Edit by Edit: How a Small Helical Binder Meets a Bacterial DUF2442 Protein

The target is a DUF2442 domain-containing protein from Bacteria, and the binder is a 93-residue minibinder.

Target sequence: MKEYHTVSAISFTATTMSVQIDGVERVFDLAALSEKLAKASEQERREFEISPAGYGIHWPRIDEDLSVDGLLGVVHAPATQRKTA
Starting binder sequence: SLKLIKKEIKKELRKLEKEVKKEKAPKEEIEEHLRIIKEMLRIVDKMNEKEAKKFLGFVKRQVRLAKEDGLSALEIVDIIYVYPVVKLPHLLQ

Backbone model:
């Protein structure tokens, strides 16, 4: 069974998201990261699902998805575009 | 309906199957991933409505995210297969 990342400790301030990825804390500015998350209520932000492989994070109530590789800025060949935090 | 949901899942898996066949990778690796897709196609027939709805949503989201990140079809199959292994192990018997 392949696991891409270990993702935990997702939390929010008014303007940031904090997440532990593979044992390392990362902090992202919400306005830069996702308009949907930036505009979301505290409750909508807290209702997320981490995919079984640790590849993606899904927010059902606002229909937003972020990939962990996108948050880390990982480039997969032959990628032409990638999401970055 | 359940039948339509299963048809949609199979459509997504068949698209992925075609992409796997086009990958530039060792023949053995391609054949293994094709076997994984066939296993997923088999377990779709066993899903109830709740399981099928959740799996369909998951597959569509993961394929979209993974393609945006530039993952290969082989990597996408791996990511998707973790779901039934973790969430639906009773169907893998």
């Amino acid at each position: 069974m392949k696991e891409y990342h270990t993702v935990s400790a997702i939390s929010f301030t008014a303007t940031t998201m904090s997440v532990q990825i593979d044992g390392v804390e990362r902090v992202f500015d919400l306005a830069a990261l996702s308009e949907k998350l930036a505009k979301a209520s505290e409750q909508e932000r807290r209702e997320f699902e981490i995919s079984p492989a640790g590849y993606g994070i899904h927010w059902p109530r606002i229909d937003e998805d972020l990939s962990v590789d996108g948050l880390l800025g990982v480039v997969h060949a032959p990628a032409t575009q990638r999401k970055t935090a | 309906s359940l039948k339509l949901i299963k048809k949609e899942i199979k459509k997504e898996l068949r698209k992925l199957e075609k992409e796997v066949k086009k990958e530039k990778a060792p023949k053995e690796e391609i054949e293994e991933h094709l076997r994984i897709i066939k296993e997923m196609l088999r377990i779709v027939d066993k899903m109830n409505e709740k399981e099928a709805k959740k799996f369909l949503g998951f597959v569509k989201r993961q394929v979209r995210l993974a393609k945006e990140d530039g993952l290969s079809a082989l990597e996408i199959v791996d990511i998707i297969y973790v779901y039934p292994v973790v969430k639906l192990p009773h169907l893998l018997q």

Every structure and every outcome described here is computed; none is a laboratory measurement.

The modelled site on the target centers on Tyr55. Around it lie Met1, Lys2 and Tyr4 at the start of the chain, Pro52 and Ala53 just before the tyrosine, an acidic and greasy stretch at Asp65, Leu66 and Ser67, and His76 further along. The starting binder covers this surface with its third helix, the loop after it, its fourth helix and the tail that follows. Binder Leu65 and Ala66 lie against target Tyr55, binder Arg61 and Arg64 pair with target Asp65, and binder Ile79 and Val82 cover the Tyr4, Ala53 and Met1 side. Each variant below is compared with the parent sequence, meaning the best design at that point.

1. What happens when the loop residue facing Tyr55 and His76 becomes acidic? The edit is leucine 71 to glutamate. In the parent sequence, binder Leu71 sits just after helix 3 and rests against target Tyr55 and His76. Result: the variant ranks worse, so the parent sequence stays. The model gives no reliable placement for Glu71, so there are no new contacts to read. A likely reason is charge, since target Asp69 is nearby and also negative.

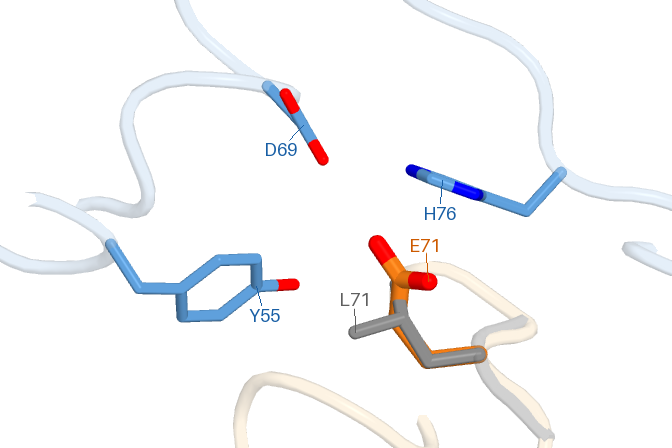
Close-up of leucine 71 to glutamate near target Tyr55, Asp69 and His76, with the old side chain in gray, the new one in orange and the target's residues in blue. Throughout, dashed lines are the polar contacts of just the one model drawn; a bond that most other predictions lack is treated as absent in the text.

2. Can a charge help on helix 3, where the binder meets Ser51 and Tyr55? The edit is glutamine 62 to glutamate, nearly the same size but negatively charged. Binder Gln62 makes only slight contact with target Ser51, Tyr55 and Gly56. Result: predicted affinity rises by a large margin, and the variant becomes the new parent sequence. Glu62 now hydrogen-bonds to target Ser51 and lies against Tyr55, while binder Leu71 gains contact with target Tyr4. The firmer polar contact with Ser51 probably contributes.

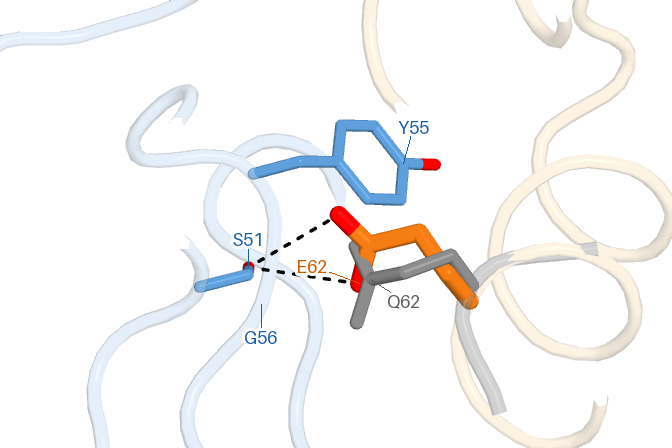
Close-up of glutamine 62 to glutamate near target Ser51, Tyr55 and Gly56.

3. Does an acidic loop residue fare differently in this new background? The edit is again leucine 71 to glutamate, but binder Leu71 now touches target Tyr4 as well as Tyr55 and His76. Result: the variant is a far poorer predicted binder, and the parent sequence is kept. Once more the model cannot place Glu71 with confidence. The inference from charge still fits, and there is now more leucine contact to lose.

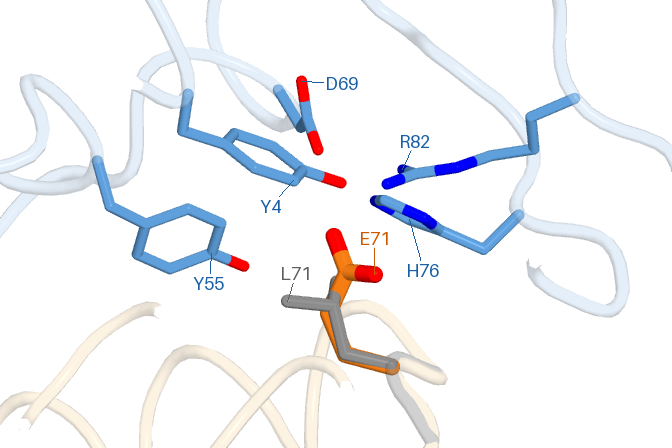
Close-up of leucine 71 to glutamate near target Tyr4, Tyr55, Asp69, His76 and Arg82.

4. Can a smaller aromatic ring cover Pro52? The edit is tyrosine 83 to histidine, just after helix 4, where binder Tyr83 lies against target Pro52. Result: predicted binding is much weaker, and the edit is dropped. His83 still touches Pro52, and binder Pro84 joins it there, but binder Val86 and Lys87 lose their contact with Pro52 and Val85 loses Met1. Histidine is smaller and more polar than tyrosine, which may make it a weaker anchor for this tail.

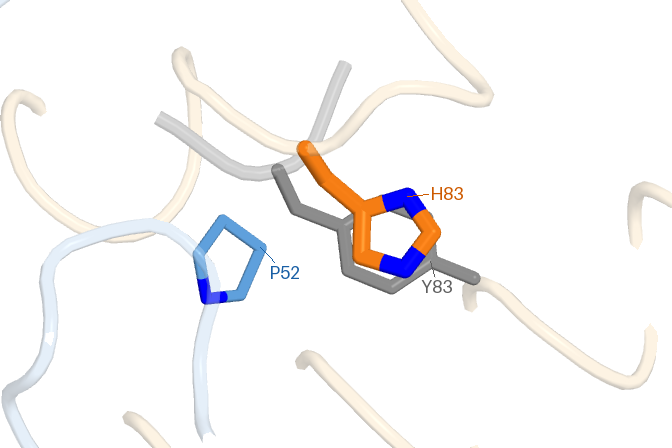
Close-up of tyrosine 83 to histidine near target Pro52.

5. What if the end of helix 3 turns greasy while an acid on helix 4 grows longer? Three edits come together: aspartate 69 to phenylalanine, glycine 70 to isoleucine, and aspartate 78 to glutamate. Binder Asp69 hydrogen-bonds to target Tyr55 and Ser67, although it also sits close to the like-charged target Asp69. Binder Gly70 only grazes His76, and binder Asp78 forms a salt bridge with target Lys2. Result: the variant ranks far worse and is not carried forward. None of the three new side chains is placed reliably. Phenylalanine cannot replace aspartate's side-chain hydrogen bonds, which may matter, but the three effects cannot be separated here.

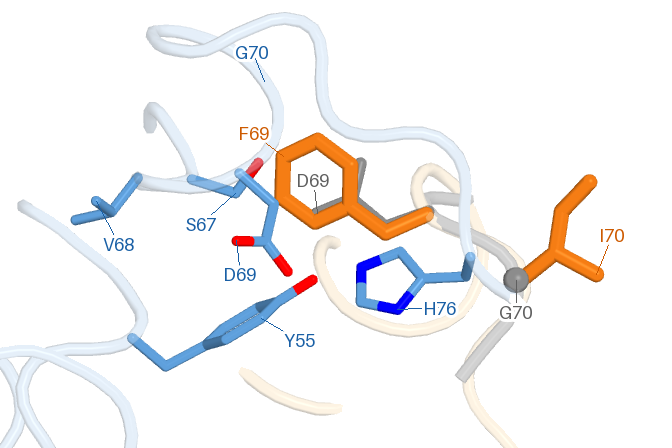
Close-up of aspartate 69 to phenylalanine and glycine 70 to isoleucine near target Tyr55, Ser67, Val68, Asp69, Gly70 and His76.

6. Would a flexible, greasy side chain serve at position 62? The edit is glutamate 62 to methionine. Binder Glu62 hydrogen-bonds to target Ser51 and lies against Tyr55. Result: the variant is predicted to destabilize the complex, and the parent sequence remains. Met62 keeps only a glancing touch on Ser51 and Tyr55. Elsewhere, binder Asp69 loses packing on Tyr55, Leu71 loses Tyr4, and Asp78 loses packing on Lys2. Methionine lacks glutamate's charge and polar end, a plausible reason for the weaker hold near Ser51.

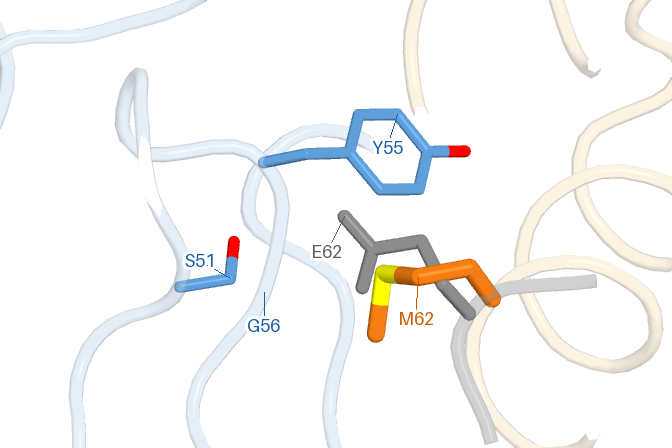
Close-up of glutamate 62 to methionine near target Ser51, Tyr55 and Gly56.

7. If leucine suits position 71, might a larger aromatic residue suit it too? The edit is leucine 71 to phenylalanine, at the spot where binder Leu71 meets target Tyr4, Tyr55 and His76. Result: predicted affinity falls sharply, and the edit is left behind. Phe71 has no dependable position in the model. Its extra bulk may be hard to fit in this loop, though the contacts do not settle the matter.

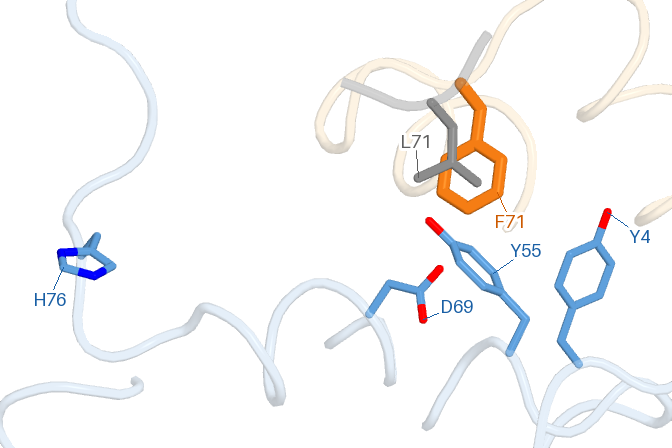
Close-up of leucine 71 to phenylalanine near target Tyr4, Tyr55, Asp69 and His76.

8. Is there room for a long, charged side chain where helix 3 passes Tyr55? The edit is alanine 66 to lysine. Binder Ala66 is a small residue resting on target Tyr55. Result: the variant ranks far worse, and the parent sequence holds. No trustworthy contacts emerge for Lys66. Its greater length and charge are probably a poor match for a place where a small, nonpolar residue sits against the tyrosine.

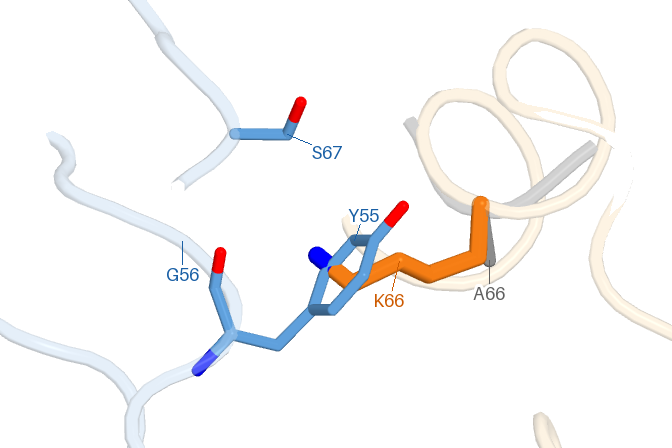
Close-up of alanine 66 to lysine near target Tyr55, Gly56 and Ser67.

9. Can a new salt bridge replace a greasy contact in the middle of helix 3? The edit is leucine 65 to arginine. Binder Leu65 packs against target Asp65, Leu66 and Ser67, and its backbone hydrogen-bonds to Tyr55. Result: this is a much poorer predicted binder, so the leucine stays. Arg65 does form a salt bridge with target Asp65 and touches Tyr55 and Ser67, but contact with target Leu66 is gone. The added charge pairing apparently does not make up for the lost nonpolar contact.

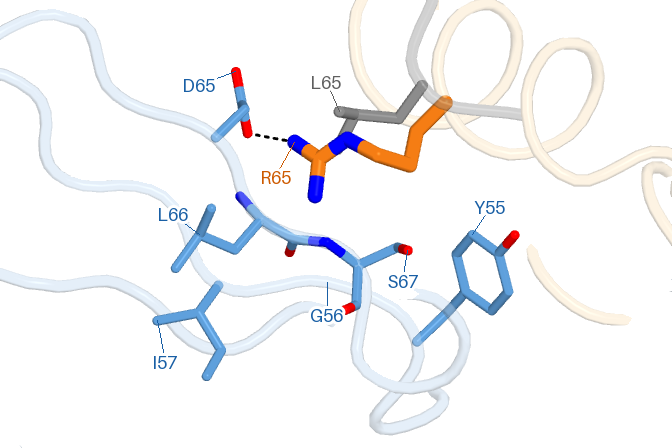
Close-up of leucine 65 to arginine near target Tyr55, Gly56, Ile57, Asp65, Leu66 and Ser67.

10. Would leucine do at position 62? The edit is glutamate 62 to leucine, replacing the residue that hydrogen-bonds to target Ser51 and packs on Tyr55. Result: predicted binding is weaker, and glutamate is retained. Leu62 still lies against Tyr55 but has no hydrogen bond to Ser51. Binder Asp78 also loses its packing on Lys2, and Ile79 its contact with Ala53. Contact with Tyr55 alone seems insufficient here, which suggests that the polar end of glutamate has value.

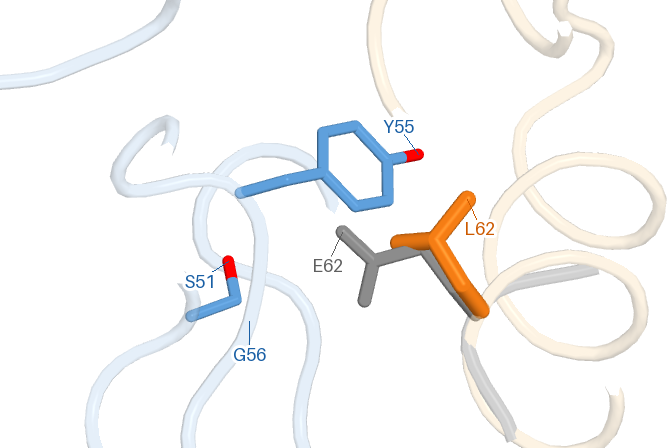
Close-up of glutamate 62 to leucine near target Ser51, Tyr55 and Gly56.

11. Does the charge on Arg64 matter, or only its polarity? The edit is arginine 64 to glutamine. Binder Arg64, on helix 3, forms a salt bridge with target Asp65. Result: the variant ranks far worse, and arginine remains. The model offers no confident position for Gln64. Glutamine is polar but uncharged, so it cannot form that salt bridge, and this loss is the likeliest reason.

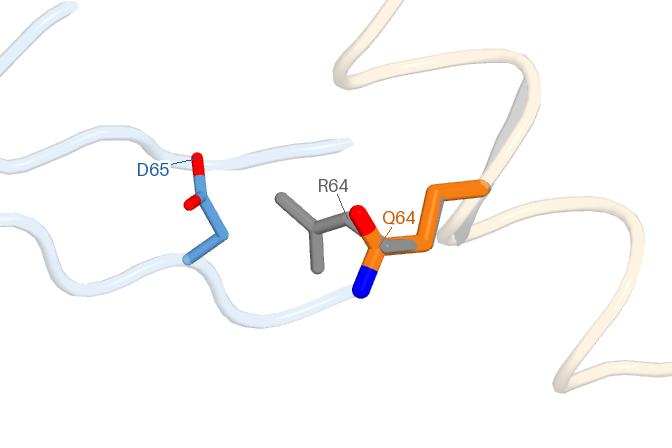
Close-up of arginine 64 to glutamine near target Asp65.

12. What if helix 4 exchanges some of its greasy and acidic positions? Three edits come together: leucine 74 to glutamate, glutamate 75 to leucine, and valine 82 to glutamate. Binder Leu74 and Glu75 have no steady contact with the target, while Val82 packs on target Met1, Pro52 and Ala53. Result: the variant ranks better and becomes the parent sequence. Leu75 now reaches target Met1 and Tyr4, and Glu82 touches Lys2, Pro52 and Ala53. Glu74 still makes no steady contact. There are losses too: binder Leu71 leaves Tyr4, and Asp78 gives up its salt bridge with Lys2. New nonpolar contact from Leu75 may help, but the gain belongs to the trio and cannot be divided.

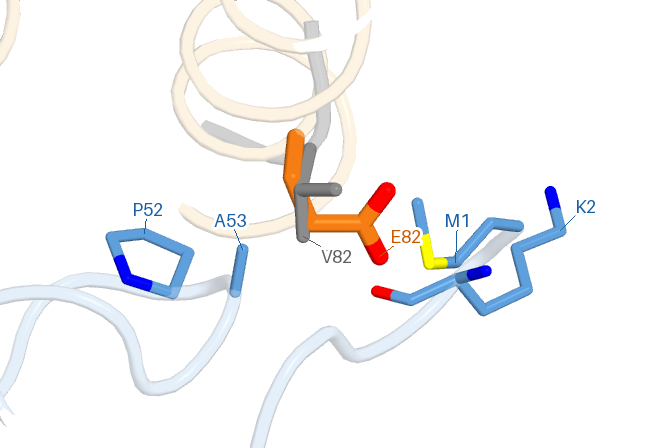
Close-up of valine 82 to glutamate near target Met1, Lys2, Pro52 and Ala53.

13. Can the greasy center of helix 4 accept a positive charge? The edit is isoleucine 79 to arginine. Binder Ile79 packs against target Tyr4, Ala53 and Tyr55. Result: predicted affinity drops steeply, and the edit is not kept. Arg79 cannot be placed with confidence. A long, charged side chain is probably a poor substitute for a compact, nonpolar one among these residues.

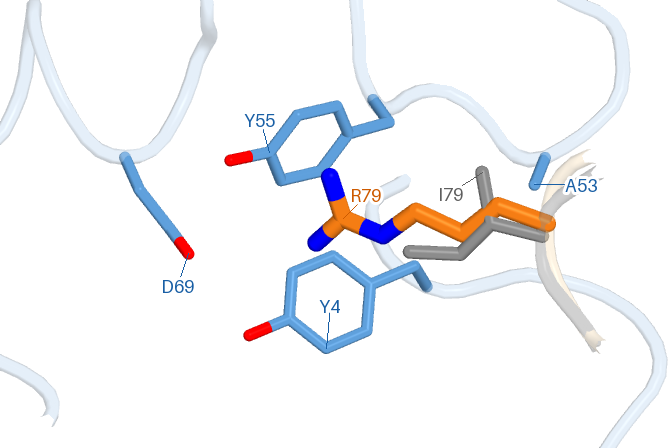
Close-up of isoleucine 79 to arginine near target Tyr4, Ala53, Tyr55 and Asp69.

14. What does phenylalanine do at position 69 on its own? The edit is aspartate 69 to phenylalanine, without the companions it had earlier. Binder Asp69 hydrogen-bonds to target Tyr55 and Ser67 and packs on Tyr55, despite the nearby negative charge of target Asp69. Result: the variant is predicted to destabilize the complex strongly, and aspartate stays. The model has no reliable pose for Phe69. Losing aspartate's hydrogen-bonding ability is a reasonable explanation, and this single edit is harmful enough by itself in the current background.

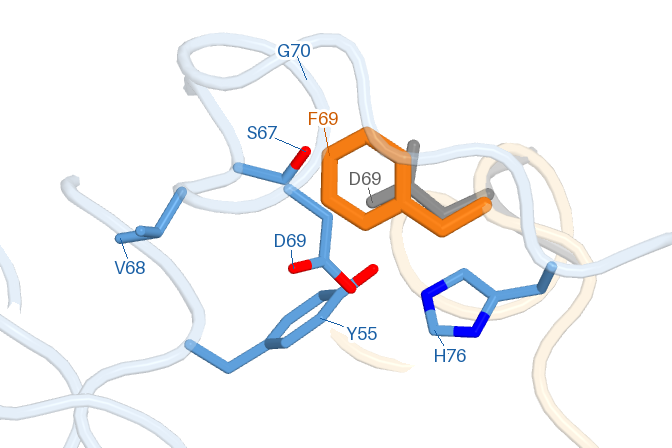
Close-up of aspartate 69 to phenylalanine near target Tyr55, Ser67, Val68, Asp69, Gly70 and His76.

15. What about a side chain at position 71 that is polar but uncharged? The edit is leucine 71 to glutamine. Binder Leu71 currently packs on target Tyr55 and His76. Result: this is a better predicted binder, and it becomes the parent sequence. Gln71 keeps both contacts and adds hydrogen bonds to target Tyr4, Asp69 and His76. Binder Leu65 and Leu75 gain contact with Tyr55, while Glu62 and Asp69 lose their packing there and Phe58 loses Ser51. Glutamine probably suits this mixed surface because it can hydrogen-bond without bringing a negative charge toward Asp69.

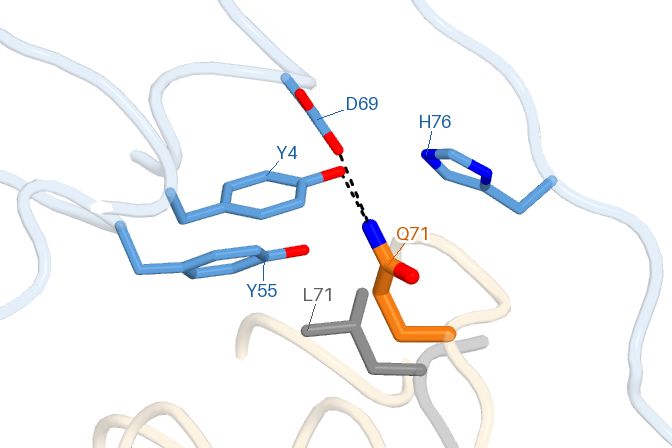
Close-up of leucine 71 to glutamine near target Tyr4, Tyr55, Asp69 and His76.

16. Are leucine and isoleucine interchangeable at position 75? The edit is leucine 75 to isoleucine, on helix 4, where binder Leu75 packs on target Tyr4 and Tyr55. Result: the variant ranks far worse, and leucine is kept. Ile75 has no steady contact with the target. Binder Gln71 loses its hydrogen bond to Tyr4 and Asp78 its contact with Met1, although Arg61 gains a salt bridge with target Asp63 and Asp69 regains packing on Tyr55. The two side chains are equally greasy and equal in size, so their different shapes may be the cause.

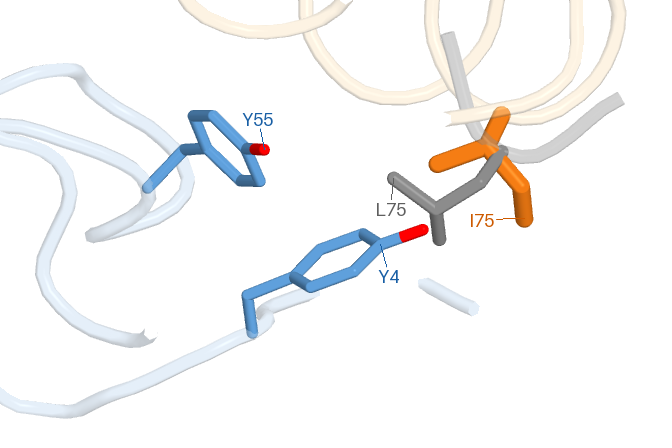
Close-up of leucine 75 to isoleucine near target Tyr4 and Tyr55.

The overall best is the variant with glutamine at position 71. It differs from the starting design by glutamine 62 to glutamate, leucine 71 to glutamine, leucine 74 to glutamate, glutamate 75 to leucine, and valine 82 to glutamate. It ranks far better than the start, and its modelled interface is confident.

Final binder sequence: SLKLIKKEIKKELRKLEKEVKKEKAPKEEIEEHLRIIKEMLRIVDKMNEKEAKKFLGFVKREVRLAKEDGQSAELIVDIIYEYPVVKLPHLLQ

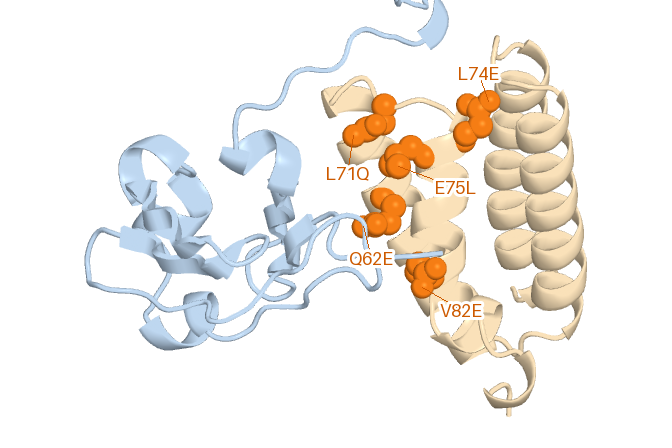
The whole final complex, with the target in pale blue, the binder in pale orange and the side chains that differ from the start shown as orange spheres.

What this target wants from a binder

The predictions favor a binder that surrounds target Tyr55 with small or greasy side chains and places polar groups at the edges. On helix 3, that means leucine at 65 and alanine at 66; a long, positively charged residue at either ranks far worse. Arginine at 64 is favored for its salt bridge with target Asp65, and uncharged glutamine does not replace it. Glutamate at 62 outranks glutamine, methionine and leucine, in keeping with its hydrogen bond to Ser51. Aspartate at 69 is worth keeping for its hydrogen bonds to Tyr55 and Ser67, even beside a like charge.

In the loop, position 71 favors glutamine over leucine, while glutamate and phenylalanine both fare worse. Polarity helps there, but negative charge and aromatic bulk appear unwelcome.

On helix 4, isoleucine at 79 should stay nonpolar, and leucine at 75 should not be swapped for isoleucine. Glutamate at 82 hydrogen-bonds to the backbone of target Met1 in the final model, but it arrived with two other edits, so its own value is uncertain, as is that of glutamate 74, which touches nothing steadily. Just beyond the helix, tyrosine at 83 is favored over histidine near Pro52. Binder Phe58 and Arg61 also contact the target, at Pro52 and at His58 and Asp65, but no variant tests them.